Nanobody variants against a MalT-like TPR region protein

The target is a MalT-like TPR region domain-containing protein from a Pirellulaceae bacterium.

Target sequence: MADAPFDLLRAQRWFAVECNNAAWELLEKPNRTADETERMLHSAHASVHHWLAVGNELNRLRGMVLLANVYAGEGLSEGAVRYAELALALSEAAGEAQSPFDRATTLAAASRAYSLSGERENAQRFRALARQSAEKLEADDRPVFDQLCPSV

Starting nanobody, numbered sequentially along the chain: DVQLQESGGGSVQAGGSLTLSCTASGLEYGPYLSGWYRQAPGKERELIATITAFGRTNYKDSVQGRFIITRDNTGDNTKSTVTLQMNRLKPEDTAVYYCNTFNLWDGKSTWGQGTRVTVSS

Structure prediction before any mutation:
């Protein structure tokens, strides 16, 4: 496609963010309906689709964490593990470019995914690493992390 | 950059009520977790209530049932107003109250200047 009738890069970034927010909203909702579950999964994947086109590596990392969490929230262990492992790889590659919050939430997502799949040793290992990484958070931010990742 | 404006503090007798308000502007990426912290004289700052961009709330036990946090995202997507309704106030609630936004996407935190609440017996 040669040219869109609008600023394509700006539009892709806008949808990446809006779909991320829509997926987070549905993830927080208790007792989602079947339609809401489908909208959540589609929104999370749509967000990542746009980040793959116009995002940086941190955008991709955060998108994979979102996917791991939405799959885990639905008890879909294969998807949760798939996206947690992609997030772990991106987190390792990012090194110091990622924040302590990025690292801690990535490790928490991996622990949750492995727990869901019954991989107990990995779940325990990543839980311990997530706790250790969370110690690097500013003291005022730690309660926020605890709310987001209560199993850690 | 996110900017926060707090209002609503003041003095009240025990048993009374106050409403704190925090207006955030410059919100570009979300979702944001909004929170109220407080710092009593000689104590560490503590998180007492949070609300997500989508309305889910959490409260510290000491304020559960007495404080109500609400969020209004109407209008401009770059603005948000968060309100803390404080009921049945006790002298122990005397503190400087700070609003905070935490960007769940990138982990960035922004703080208000603080507003003083004094509860006299």
């Amino acid at each position: 496609m040669a040219d869109a009738p609008f600023d394509l890069l700006r539009a892709q970034r806008w949808f990446a963010v809006e779909c991320n927010n829509a997926a987070w909203e549905l993830l927080e909702k208790p007792n989602r309906t079947a339609d809401e579950t489908e909208r959540m999964l589609h929104s999370a994947h749509a967000s990542v689709h746009h980040w793959l086109a116009v995002g940086n590596e941190l955008n991709r990392l955060r998108g994979m964490v979102l996917l791991a969490n939405v799959y885990a929230g639905e008890g879909l262990s294969e998807g949760a593990v798939r996206y947690a492992e992609l997030a772990l790889a991106l987190s390792e590659a990012a090194g110091e470019a990622q924040s302590p919050f990025d690292r801690a939430t990535t490790l928490a997502a991996a622990s949750r995914a492995y727990s869901l799949s019954g991989e107990r040793e990995n779940a325990q290992r990543f839980r311990a690493l997530a706790r250790q990484s969370a110690e690097k958070l500013e003291a005022d931010d730690r309660p926020v992390f605890d709310q987001l990742c209560p199993s850690v | 950059d996110v900017q926060l404006q707090e209002s609503g503090g003041g003095s009240v007798q025990a048993g009374g009520s106050l409403t704190l308000s925090c207006t955030a502007s410059g919100l570009e990426y979300g979702p944001y977790l909004s929170g109220w912290y407080r710092q009593a004289p000689g104590k560490e700052r503590e998180l007492i209530a949070t609300i997500t961009a989508f309305g889910r709330t959490n409260y510290k036990d000491s304020v559960q049932g007495r404080f109500i946090i609400t969020r209004d995202n109407t209008g401009d997507n770059t603005k948000s107003t968060v309100t803390l309704q404080m009921n049945r106030l006790k002298p122990e609630d005397t503190a400087v109250y700070y609003c905070n936004t935490f960007n769940l996407w990138d982990g960035k935190s922004t703080w208000g200047q603080g507003t003083r609440v004094t509860v006299s017996s």

All structures and effects described here come from computational prediction, and real binding may differ.

Swapped into the starting design, F54Y and L104F together are predicted to impair binding severely. Originally, F54 in CDR2 rests against the target's W24 and E25, and L104 in CDR3 against its L148. The variant has no reliable pose, and either the added hydroxyl or the added bulk could be responsible. The starting design remains the running best.

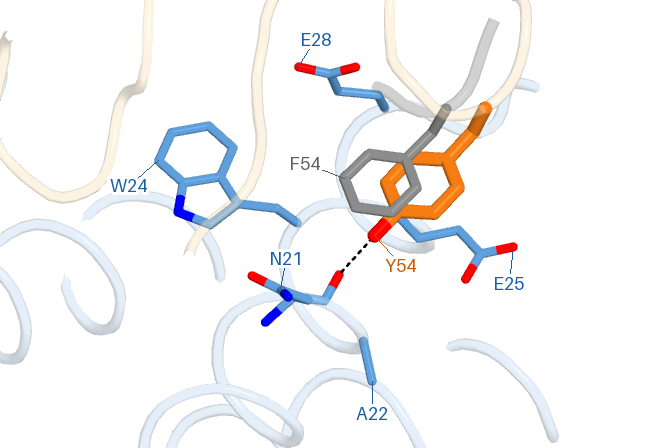
F54Y near the target's W24, E25 and E28, with the old side chain in gray, the new one in orange and target residues in blue. Only one of the repeated predictions is pictured each time, with dashes for its possible hydrogen bonds; the discussion ignores those that don't recur across predictions.

If N58T is tested, it should come out far behind the running best. N58 in CDR2 lies against the target's Q147. Threonine is also small and polar, but it branches close to the backbone and lacks the amide, which may spoil that fit. The model cannot place this variant with confidence.

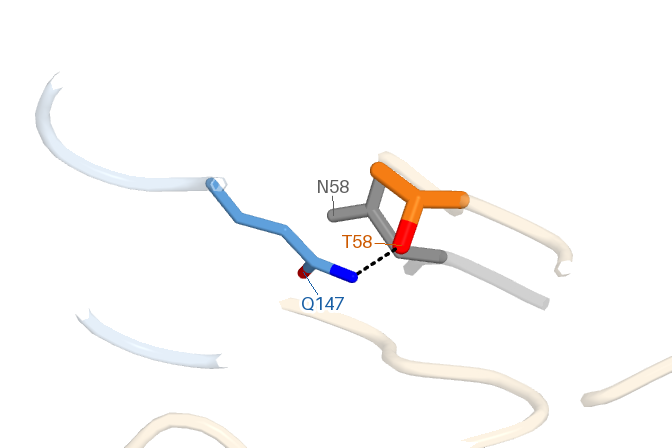
N58T beside the target's Q147.

If L33W is made, binding is likely to be much poorer. L33 in CDR1 makes a hydrophobic contact with the target's V144, and no dependable complex emerges with tryptophan there. The large, rigid indole probably needs more room than the site offers.

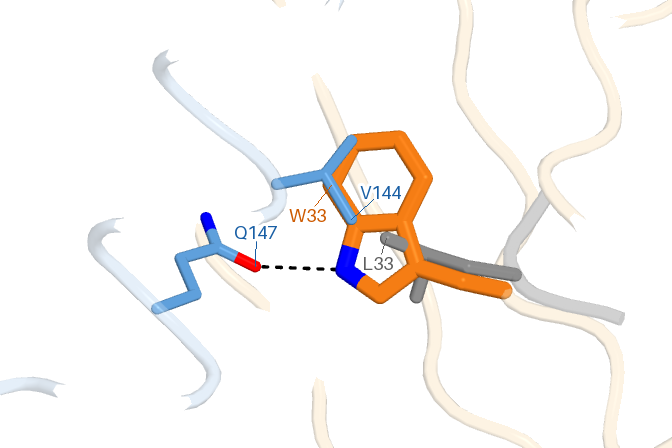
L33W with the target's V144 and Q147.

What N58T with L104F produces, by prediction, is far weaker binding. The original side chains meet the target's Q147 and L148 respectively, and the variant's pose is uncertain. Since N58T does this much harm alone, the result says little about phenylalanine at 104.

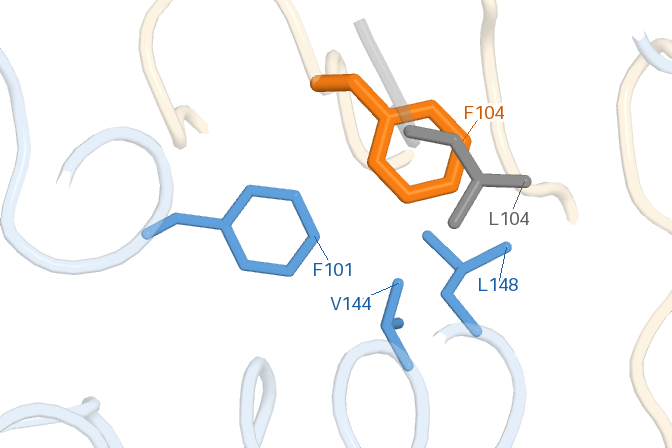
L104F with the target's F101, V144 and L148.

The N58R and S109F pair is expected to hurt binding badly. A long, charged arginine replaces the asparagine next to the target's Q147, while a ring replaces a CDR3 serine that only grazes the target's D141. With no trustworthy pose, the two effects cannot be separated.

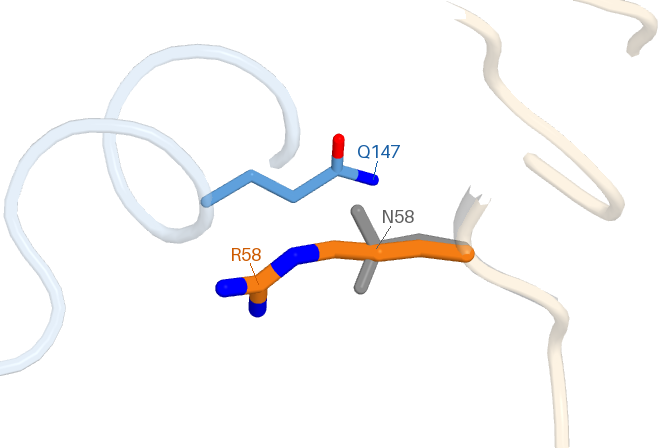
N58R beside the target's Q147, with the two designs superimposed.

Predicted affinity after L33F stands far below that of the running best. Phenylalanine keeps the hydrophobic character of the leucine facing the target's V144, yet it gives no settled pose. Two aromatic replacements with the same result suggest that this spot needs a compact aliphatic shape.

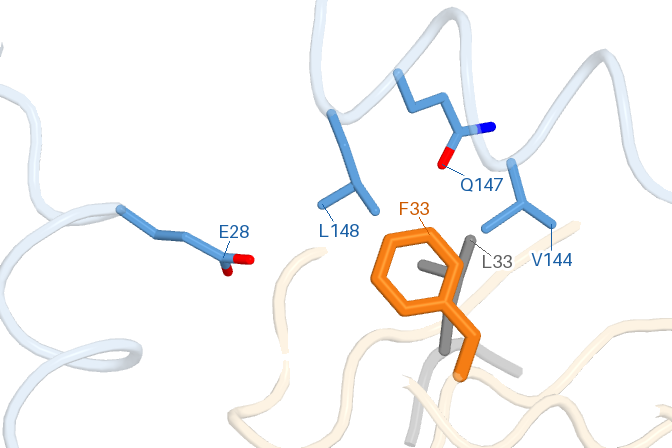
L33F among the target's E28, V144, Q147 and L148.

Introduced into the running best, L104E sharply impairs modelled binding. It puts a carboxylate where leucine touches the target's L148, and the complex can no longer be placed reliably. A negative charge is plausibly a poor partner for that nonpolar side chain, especially with acidic target residues in the area.

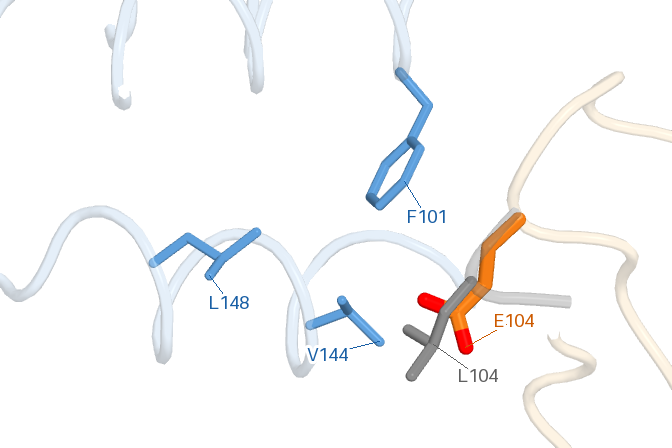
L104E with the target's F101, V144 and L148.

If F54Y is tested alone, it should come out ahead of the running best. The ring moves from the target's W24 and E25 to its E28 and K29, and the tyrosine hydrogen bonds to the backbone of both. The hydroxyl appears to give the ring a polar anchor that phenylalanine cannot supply. This also points to L104F, alone or in combination, as the problem in the first variant. F54Y is carried forward in the new running best.

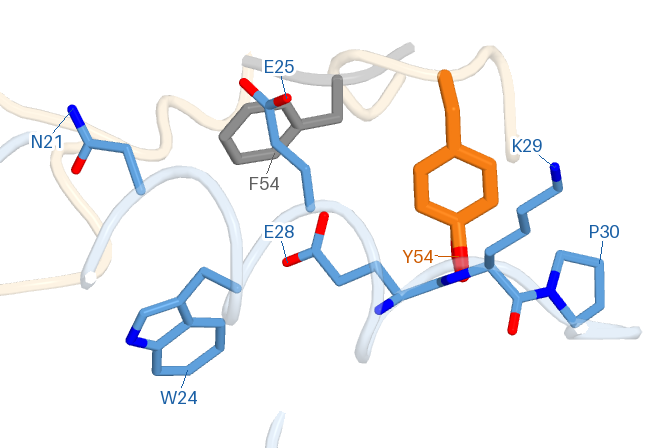
F54Y with the target's W24, E25, E28 and K29.

If L104V and S109D are made, binding is likely to be much poorer. In the running best, L104 touches the target's W24 as well as L148, and S109 just brushes its D141. Valine may be too short to span the first two, and aspartate may be repelled by the third. The variant yields no credible pose to tell these possibilities apart.

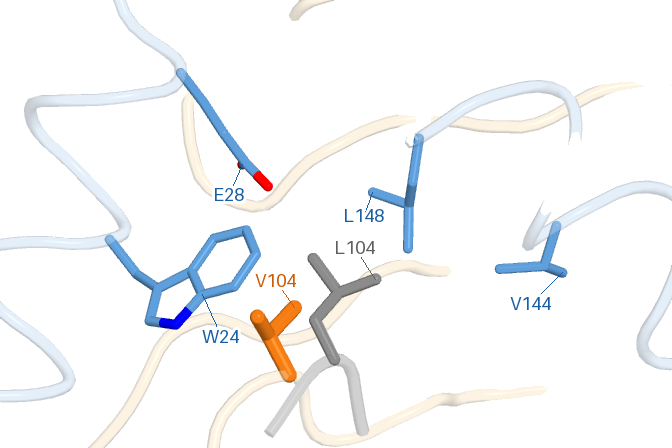
L104V with the target's W24, V144 and L148, with the two designs superimposed.

What Y54R with N58H produces is a steep drop in predicted binding. The pair removes both the tyrosine bonded to the backbone of the target's E28 and K29 and the asparagine against its Q147. Arginine might seem suited to the nearby glutamates, but no convincing complex forms in the model. Every variant so far that changes N58 fares badly, so the loss cannot be pinned on Y54R.

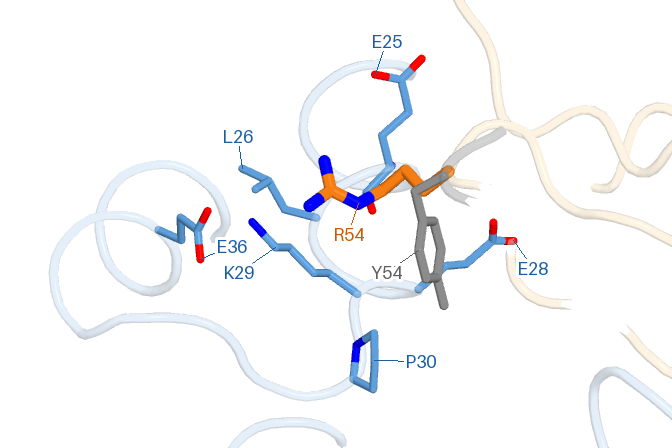
Y54R near the target's E25, E28 and K29, with the two designs superimposed.

The Y54F and D106E pair is predicted to hurt binding. Without its hydroxyl, the ring loses the backbone hydrogen bonds and settles against the target's W24, E25 and E28. Position 106 in CDR3 stays marginal, only skimming the target's R62 and S99, while the binder's W105 gains a backbone hydrogen bond to R62. The decline fits the earlier advantage of tyrosine at 54, although D106E may contribute. The running best keeps Y54 and D106.

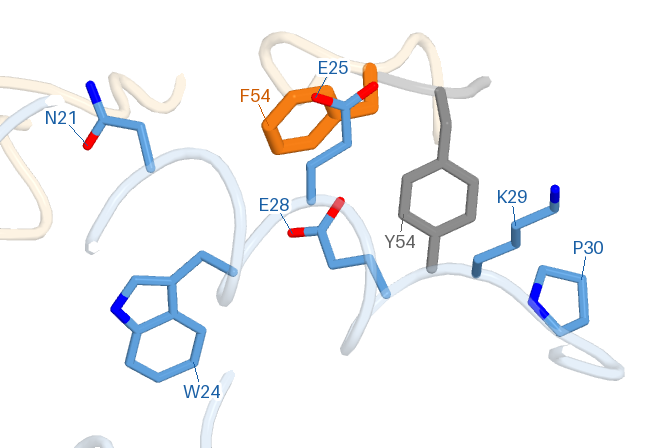
Y54F with the target's W24, E25, E28 and K29.

Computed affinity after F102L stands far below that of the running best. F102 in CDR3 sits against the target's F101, D141 and V144, and with leucine the pose becomes unreliable. A hydrophobic side chain alone seems insufficient here, perhaps because a broad, flat ring is needed to cover the patch.

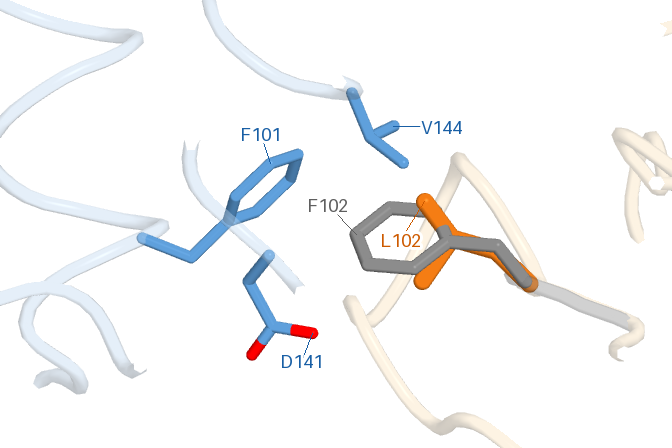
F102L with the target's F101, D141 and V144, with the two designs superimposed.

Swapped into the running best, Y32F and S109F together boost predicted binding. Y32 in CDR1 has no steady contact with the target, whereas F32 nestles against its N21, W24 and L148. F109 covers the target's D141 and V144, where serine hardly reaches D141. Both rings plausibly help by burying more surface, though their shares are unknown.

The pose also shifts. The binder's Y29 picks up the target's W14, A53 meets N21, and T52 hydrogen bonds to E25 while ceasing to pack on E28. The binder's P31 leaves W24, and Y54 no longer leans on K29. Both edits are carried forward. The presence of S109F in this gain makes N58R the likelier cause of their earlier joint loss, though the background differs.

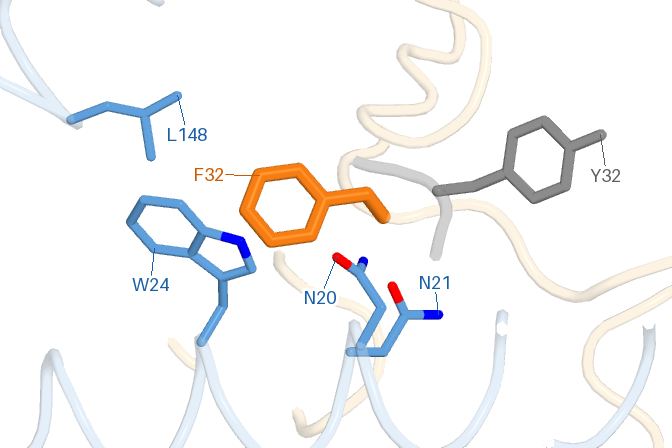
Y32F with the target's N21, W24 and L148, with the two designs superimposed.

If F102G is tested, it should come out far behind the running best. Glycine removes the entire side chain lying on the target's F101 and V144, and the model finds no dependable pose. It probably leaves a gap and loosens CDR3, which agrees with the leucine result in favoring a ring here.

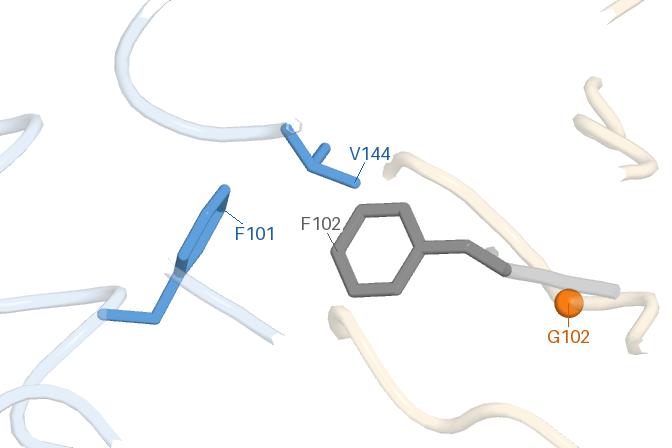
F102G with the target's F101 and V144, with the two designs superimposed.

If L104M is made, binding is likely to be much poorer. In the shifted pose, L104 touches only the target's W24. Methionine keeps that contact and adds L148, and the binder's D106 gains a backbone hydrogen bond to the target's R62. These contacts do not explain the loss, and leucine stays in the running best.

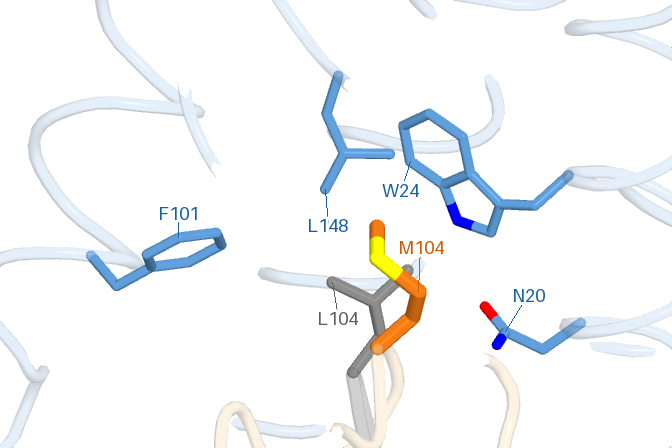
L104M with the target's W24, F101 and L148.

What E28D with L104R produces is tighter predicted binding. The binder's residue 28, in CDR1, makes only glancing contact with the target's W14 before and after. R104 reaches the target's L148 as well as W24. Elsewhere, the binder's R45 adds packing on D140 and F102 on L148, while A53 loses N21. Methionine reaches the same two residues as R104 and fares badly, so reach is not the explanation by itself. Arginine's positive charge may suit this acidic target, but neither edit is tested alone. Both are carried forward.

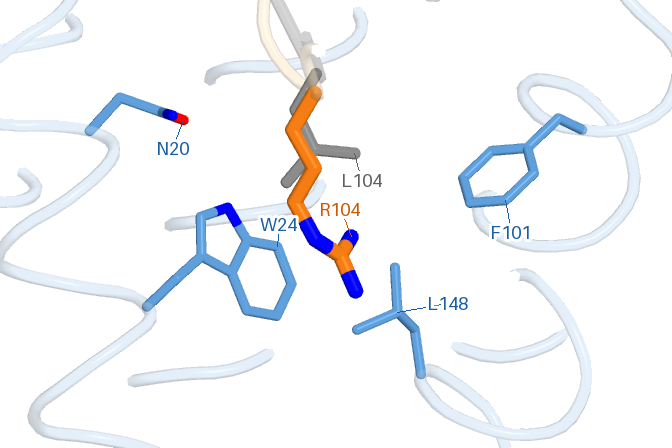
L104R with the target's W24, F101 and L148.

The best design overall carries E28D, Y32F, F54Y, L104R and S109F. It has a confidently modelled interface and is predicted to bind far better than the starting nanobody.

Final sequence: DVQLQESGGGSVQAGGSLTLSCTASGLDYGPFLSGWYRQAPGKERELIATITAYGRTNYKDSVQGRFIITRDNTGDNTKSTVTLQMNRLKPEDTAVYYCNTFNRWDGKFTWGQGTRVTVSS

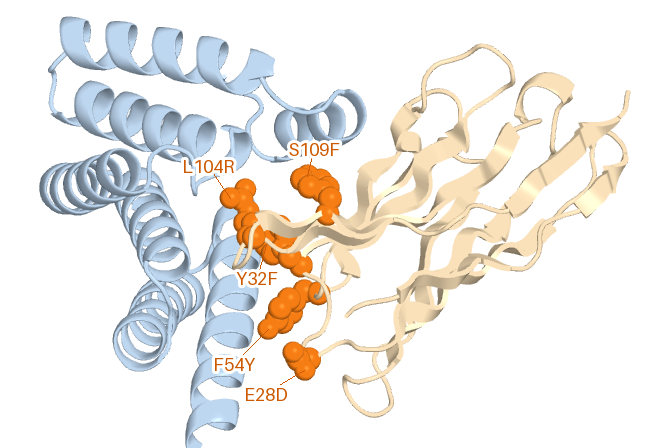
The whole final complex, with the target in pale blue, the binder in pale orange and the side chains that differ from the start as orange spheres.

The predictions favor a binder that covers the target's W24, F101, V144 and L148 with closely fitted side chains. That means phenylalanine at binder position 102 and leucine at 33, with further rings at 32 and 109 supported as a pair. Position 54 favors tyrosine over phenylalanine. In the final pose it hydrogen bonds to the target's E18 and lies on N21, A22 and E25. Asparagine at 58 is favored against Q147, and arginine at 104, together with the binder's D28, suits the surface at W24 and L148.

Several unedited binder residues also carry the modelled interface, though their alternatives are untested. Y29 and W105 lie over the target's V17 and its neighbors, and L47 covers P143 and V144. R45 and R56 form salt bridges with the target's D140 and E25, while Y37, T50 and T52 supply hydrogen bonds.

The predictions argue against aromatic residues at 33, smaller side chains at 102, threonine at 58, and glutamate or methionine at 104. Arginine or histidine at 58, arginine at 54, phenylalanine or valine at 104, and acidic replacements at 106 and 109 are also suspect, but appear only in paired edits.